# Side-chain replacements in a minibinder against a Blastopirellula sigma-E factor

The starting design is a three-helix minibinder of 63 residues, modelled against a probable RNA polymerase sigma-E factor from Blastopirellula. Every structure and binding effect described here is computed, and none has been measured.

Target sequence: MPDPTEAQNEQFVARMTAAQPGLFAFVLTLAPHAADARDILSETNLALWKKRSEYDSTLDFWPWACRFARLQVLAFRKRQQRDRLVLTDEVVSLVAARSETAARAGHDSLGALESCLGELEESRVHILRRRYTDGLSVAQIADEFEKTAGSVADLLYRLRLRLASCIERKLATEARP

Starting binder sequence: MEERIRRAVERFIEDVREDDGDSDSDAIERLARSFLLALLYRFGDVSPEAVARYWSLMPSRLR

Computed backbone of the complex, before any changes:
């Protein structure tokens, strides 16, 4: 068994990793050059890591992490010293709140999907990858796995149904009033 | 990278269409986007930037 601190760090890294696409989307709406957004996200990740002991794991990670990202966006804007900026820090904060809400749906969906994929055996995930990301036909997959095309089609169909059901369930349980 | 996501979505939609031609196209598209983003991200095939752009900019015209 890993010691409690090691387990807490591993759990925190998992939360940070799951948040990266949403945090990038959030930062990009406030700093639209991709290179700048990547730099801001990198600084955000460092700040999250440094303050990880302050994170209450019973509370939602997303708004906590967005607070750090927002601070890094403001620090970036200050460093740029842009005389032509028309937005005050107060306006940037309002836009940030709206951007956080907009990015939330994608963040929640990705988290649910990763969880659902994690419930599948690796052989099942591999077949999904071959079909959808590698672009193999059902016949090619059937040859690769020494199965009939009908058997592979059935398996893919059942996997799609299982994932759809799992995703719906996970998203419904995450939306607590 | 966005083209890879688009092609994967199209393959998923074609498979579902063969299963049931009367399926709700908005529901199918939501499932396809969600599923394929997770799958691509799990294997490190897309960056966080690509996932973010796909989610925030995905038009209904991916149908």
């Amino acid at each position: 068994m890993p010691d409690p601190t090691e387990a807490q760090n591993e759990q925190f890294v998992a939360r940070m990793t799951a948040a990266q696409p949403g945090l990038f989307a959030f930062v990009l709406t406030l700093a639209p050059h991709a290179a700048d957004a990547r730099d801001i996200l990198s600084e955000t990740n460092l700040a999250l890591w440094k303050k990880r002991s302050e994170y209450d794991s019973t509370l939602d990670f997303w708004p906590w992490a967005c607070r750090f990202a927002r601070l890094q966006v403001l620090a970036f804007r200050k460093r740029q010293q842009r005389d032509r900026l028309v937005l005050t820090d107060e306006v940037v904060s309002l836009v940030a709140a709206r951007s956080e809400t907009a990015a939330r749906a994608g963040h929640d969906s990705l988290g649910a999907l990763e969880s659902c994929l994690g419930e599948l055996e690796e052989s099942r995930v591999h077949i999904l990858r071959r079909r959808y990301t590698d672009g193999l036909s059902v016949a090619q997959i059937a040859d690769e796995f020494e199965k009939t095309a009908g058997s592979v089609a059935d398996l893919l169909y059942r996997l799609r149904l299982r994932l759809a059901s799992c995703i719906e369930r996970k998203l419904a349980t995450e939306a607590r009033p | 990278m966005e083209e890879r996501i688009r092609r994967a979505v199209e393959r998923f939609i074609e498979d579902v269409r063969e299963d049931d031609g009367d399926s709700d196209s908005d529901a199918i598209e939501r499932l396809a986007r969600s599923f394929l983003l997770a799958l691509l991200y799990r294997f490190g095939d897309v960056s966080p930037e690509a996932v973010a752009r796909y989610w925030s900019l995905m038009p209904s015209r991916l149908r």

Binder helix 1 sets F12 and D15 against target Y132 and R160, with D15 also reaching target R131. Helix 2 lays F35, A38 and L39 across a patch of target leucines, while its R42 pairs with target E114 and E122. Helix 3 rests near target P21, F24 and A25.

Each mutant is built on and compared with the parent, meaning the best design so far.

## F12N/F35Y

The double mutant F12N/F35Y scores below the parent. Binder F12 normally lies against target Y132 and R160, and binder F35 against target L128, Y132 and L163. Asparagine removes one ring, and tyrosine brings a hydroxyl among leucines. Either could be costly, but the mutant cannot be placed reliably on the target, so its contacts are unknown.

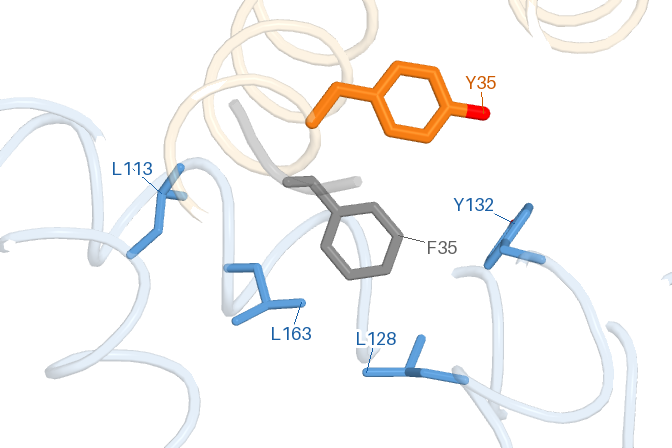
F35Y, overlaid on the parent's pose near target L113, L128, Y132 and L163, with the old side chain gray, the new one orange and target residues blue. Throughout, dashed lines are the polar contacts of just the one model drawn; the text follows the consensus of the predictions, so the two can differ.

## F35Q/A38Q

F35Q/A38Q is predicted to diminish binding. Both binder positions face nonpolar surface, A38 touching target L113. No dependable pose emerges, but glutamine amides need hydrogen-bond partners that leucine side chains cannot supply, which may explain the loss.

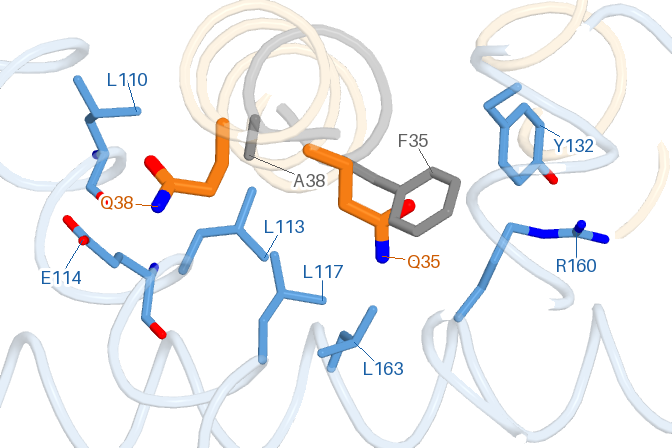
F35Q/A38Q among target residues including L113, L117, Y132 and L163.

## P48A

With P48A, predicted binding is essentially unchanged, and the parent stays. Alanine keeps the proline's contacts with target Q20 and P21, although binder W55 loses touch with target S109. The proline ring seems dispensable at this end of helix 3.

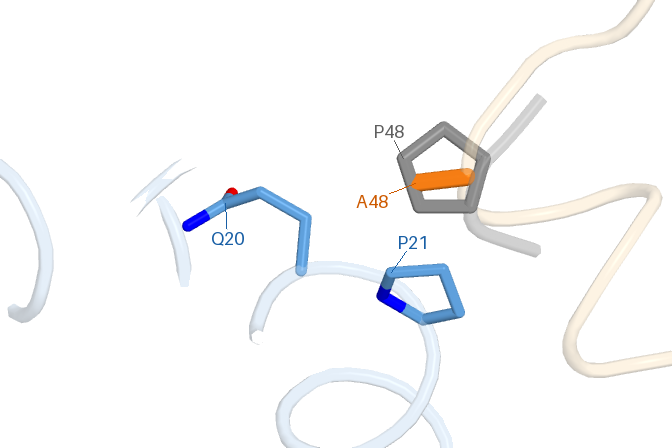
P48A beside target Q20 and P21.

## R53I

The predicted effect of R53I is negative. Binder R53 has no persistent target contact in the parent, and the mutant's placement is uncertain, so the contacts do not explain this result.

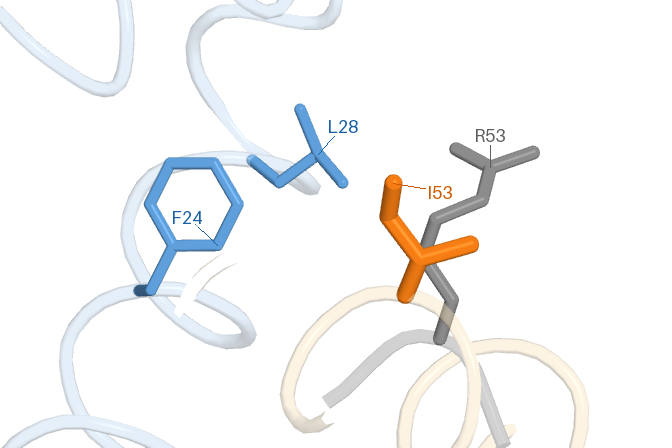
R53I with target F24 and L28.

## L40Q/A52E

L40Q/A52E is a poorer predicted binder. In the parent, binder L40 touches target T133, and the small binder A52 fits against target F24 and A25. Both replacements add polarity, and glutamate also adds bulk and charge next to a nonpolar surface. With two changes and no trustworthy pose, neither can be singled out.

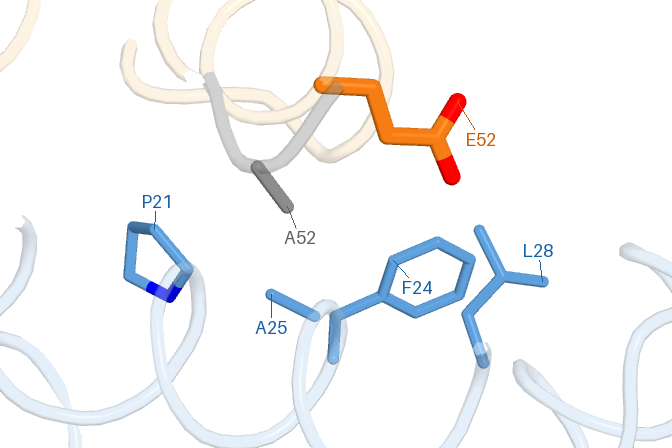
A52E, overlaid on the parent's pose, with target P21, F24, A25 and L28.

## E49K

The charge reversal E49K scores below the parent. Binder E49 leans on target F24 and forms a salt bridge with target R38. The lysine's position is unresolved, but it would offer a positive charge to that arginine, plausibly turning attraction into repulsion.

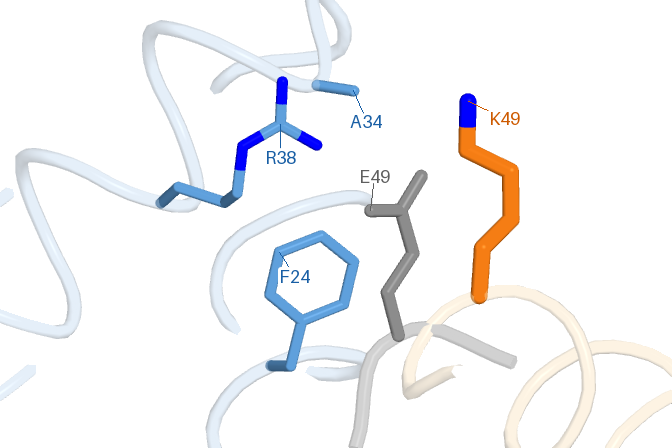
E49K, overlaid on the parent's pose, with target F24, A34 and R38.

## F35G/A52V

For F35G/A52V, the predicted effect is negative. Glycine deletes the ring that meets target L128, Y132 and L163, while valine puts a branched side chain where alanine meets target F24 and A25. Lost packing and crowding are both possible, though the modelled complex is too uncertain to show either.

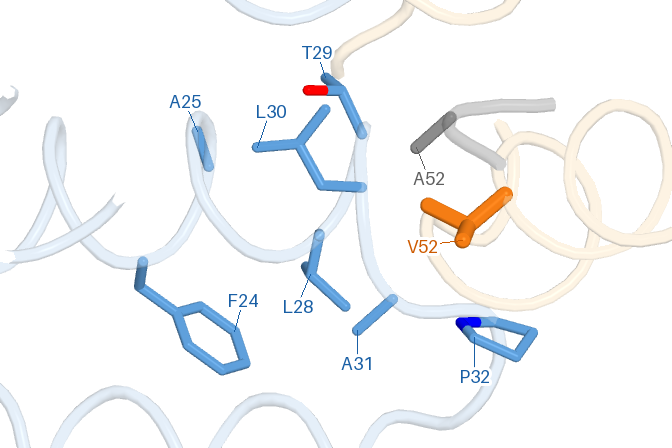
A52V with target residues including F24, A25, L28 and T29.

## R4L/D15E

R4L/D15E is predicted to diminish binding. Binder R4 only grazes target T133, whereas binder D15 forms salt bridges with target R131 and R160 and a hydrogen bond with target Y132. Glutamate keeps the charge, but its extra methylene might misalign this network. That remains an inference, since R4 changes too and the mutant has no reliable placement.

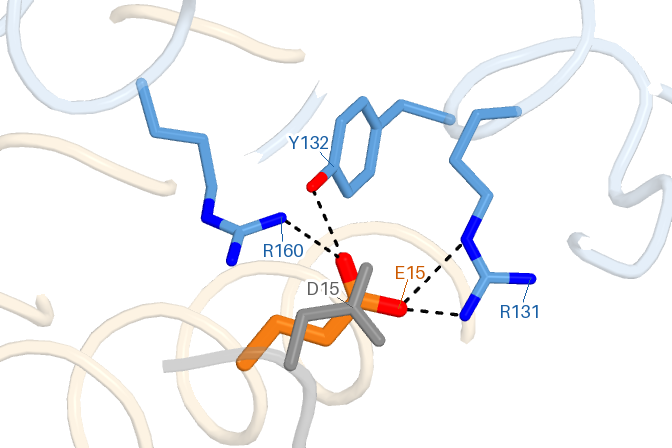
D15E with target R131, Y132 and R160.

## P48A/S56R

With P48A/S56R the modelled interface improves, and both replacements pass into the new parent. Binder A48 still touches target Q20 and P21. Where S56 had no lasting contact, the longer R56 reaches target T29 and makes a hydrogen bond. Binder E49 and A52 also gain packing against target R38 and P21, respectively, while binder S34 loses target L113. Because P48A alone was neutral, the gain probably comes from the arginine, alone or in concert with the alanine.

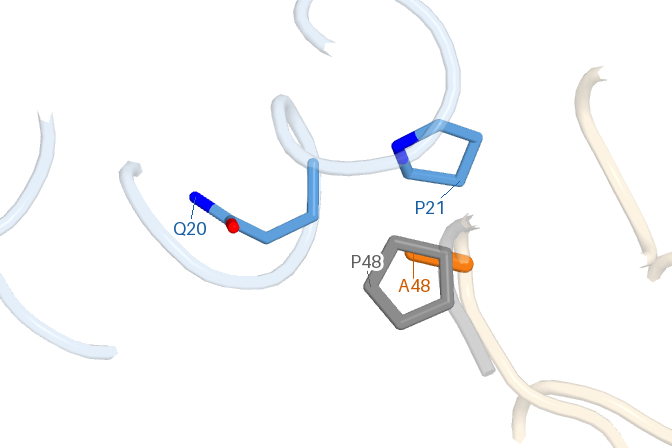
The P48A replacement of this pair, beside target Q20 and P21.

## F35G

On its own, F35G scores far below the parent. Here binder F35 nestles among target L117, L128 and L163, and without it no convincing pose is found. This single replacement isolates the position's importance. Glycine probably leaves the hydrophobic patch uncovered, and its flexibility may also weaken helix 2.

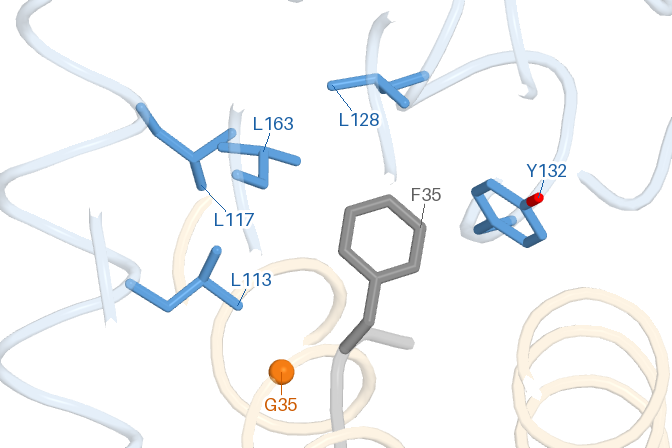
F35G with target L113, L117, L128, Y132 and L163.

## A8G

A8G is predicted to boost binding and is carried forward. Alanine and glycine alike merely brush target Y132. The new contacts appear a helical turn away, where binder R4 now rests on target T133, hydrogen-bonds to its backbone and forms a salt bridge with target D134. Binder A52 meanwhile loses target P21. Removing the methyl group may let helix 1 settle differently, so a replacement can matter through its neighbours.

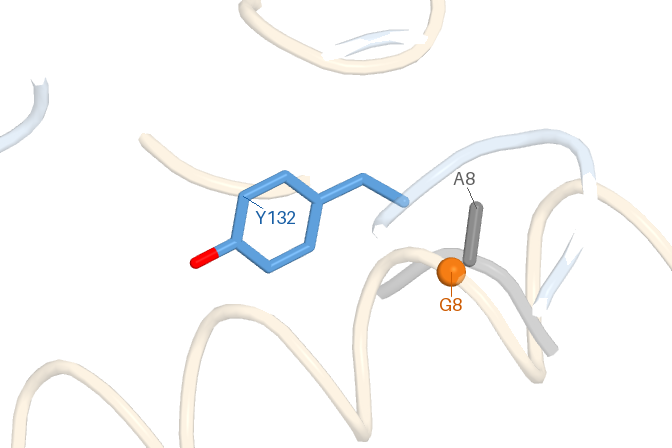
A8G beside target Y132.

## R42E

Under R42E the modelled interface deteriorates sharply. Binder R42 lies along target E114 and L117 and forms salt bridges with target E114 and E122. Glutamate loses these contacts and places its negative charge close to E114, making electrostatic mismatch the likely cause. Binder R4 also loses its packing against target T133.

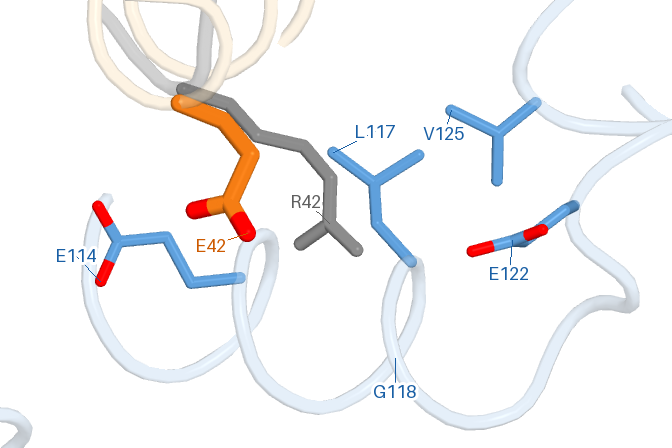
R42E with target E114, L117, G118, E122 and V125.

## L40Y/P59S

L40Y/P59S is a much poorer predicted binder. Tyrosine touches target T133 as leucine did, and binder loop position 59 has no regular target contact in either form. Elsewhere, binder R42 loses its salt bridge to target E122 and binder R4 its packing against target T133, while binder W55 gains target G22. The larger ring may shift the binder, or losing proline may loosen the loop; this pair cannot separate the two.

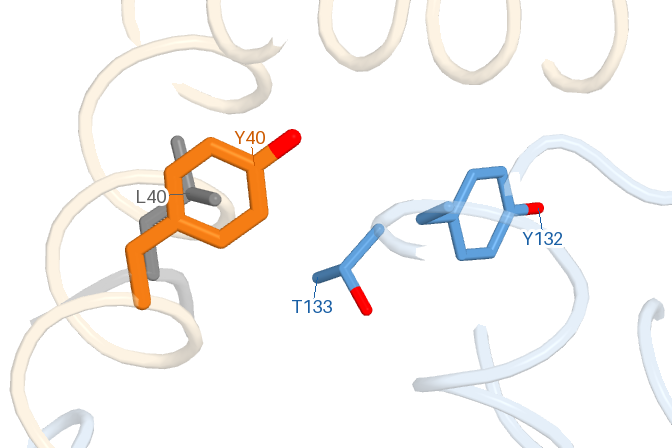
L40Y beside target Y132 and T133.

## D15Q/L40Q

The predicted effect of D15Q/L40Q is strongly negative, and the parent is retained. The mutant's binding geometry is unclear, but neutral glutamine cannot reproduce the salt bridges from binder D15 to target R131 and R160. L40Q also puts a polar group where leucine met target T133. Neither replacement is tested alone, so their shares are unknown.

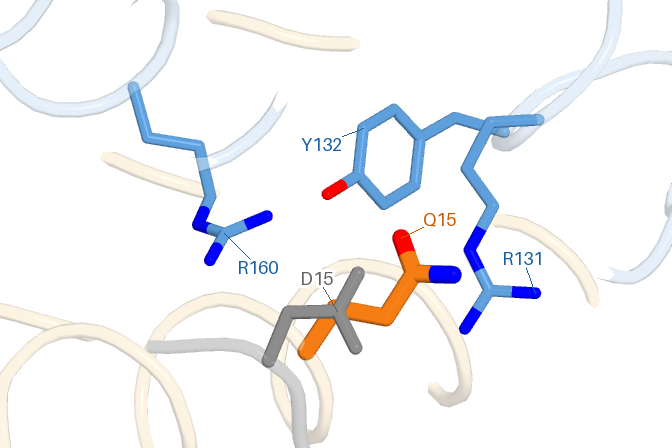
D15Q, overlaid on the parent's pose, with target R131, Y132 and R160.

## F12Y/A52G

F12Y/A52G scores above the parent and takes its place. Binder F12 touches only target Y132 in the outgoing parent, while Y12 also meets target R160. Binder G52 trades alanine's packing against target F24 and A25 for glancing contact with these and P21, and binder Y41 gains target L110. The tyrosine's longer reach may help, as may the extra room under helix 3, but the credit belongs to the pair.

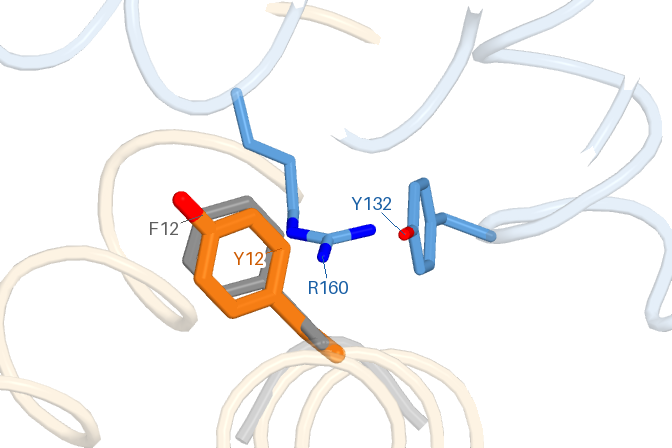
F12Y with target Y132 and R160.

## V51W

V51W is a better predicted binder and is kept. Valine touches only target P21, whereas tryptophan spans target P21, G106 and L110. The broad indole probably helps by covering nonpolar surface on two target helices at once. Binder Y41 gains contact with target E114, and binder R42 gains target V125 while giving up its E114 salt bridge. Binder R11 hydrogen-bonds to the backbone of target Y132 and no longer sits against the like-charged target R131.

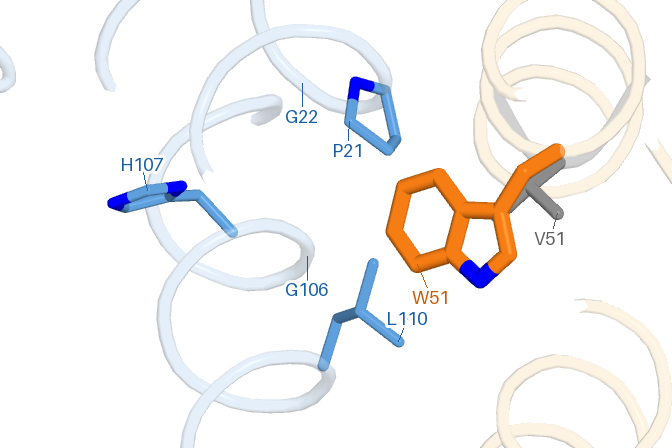
V51W with target P21, G22, G106, H107 and L110.

## The resulting design

The best design overall is A8G/F12Y/P48A/V51W/A52G/S56R. It scores far above the starting design in predicted binding, and its interface is modelled with confidence.

Final binder sequence: MEERIRRGVERYIEDVREDDGDSDSDAIERLARSFLLALLYRFGDVSAEAWGRYWRLMPSRLR

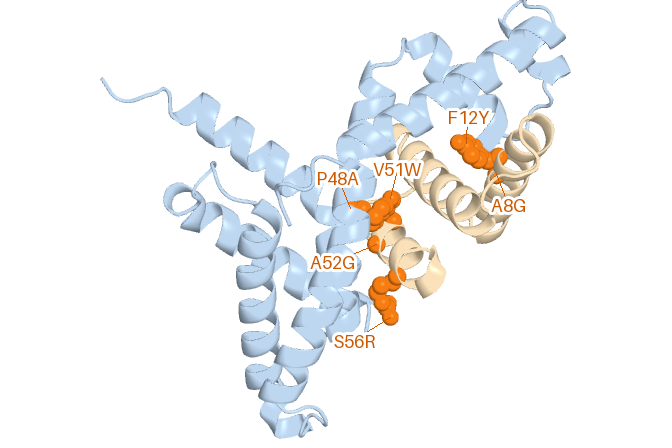
The whole final complex, with the target pale blue, the binder pale orange and the side chains that differ from the start as orange spheres.

## What this target wants from a binder

The predictions favor a hydrophobic centre on binder helix 2, with phenylalanine at 35 against target L128, Y132 and L163, flanked by nonpolar L36, A38, L39 and L40. Every mutant that alters binder position 35 or 40 fares worse, although only 35 is tested alone.

Around that centre, they favor complementary charges: binder R42 near target E122, binder E49 near target R38, and binder D15 between target R131 and R160. Single replacements support the first two, while the case for D15 rests on its contacts and on double mutants.

The predicted gains come from the flanking helices. Binder position 51 suits a large aromatic that reaches target P21, G106 and L110, position 56 a long hydrogen-bond donor that reaches target T29, and position 8 a glycine. Tyrosine at 12 and glycine at 52 are favored as a pair, and 48 accepts proline or alanine.

The predictions argue against reversing the binder's charges at 42 or 49, removing the ring at 35, or putting isoleucine at 53. More tentatively, they disfavor polar groups on the nonpolar face of helix 2 and side chains larger than alanine at 52.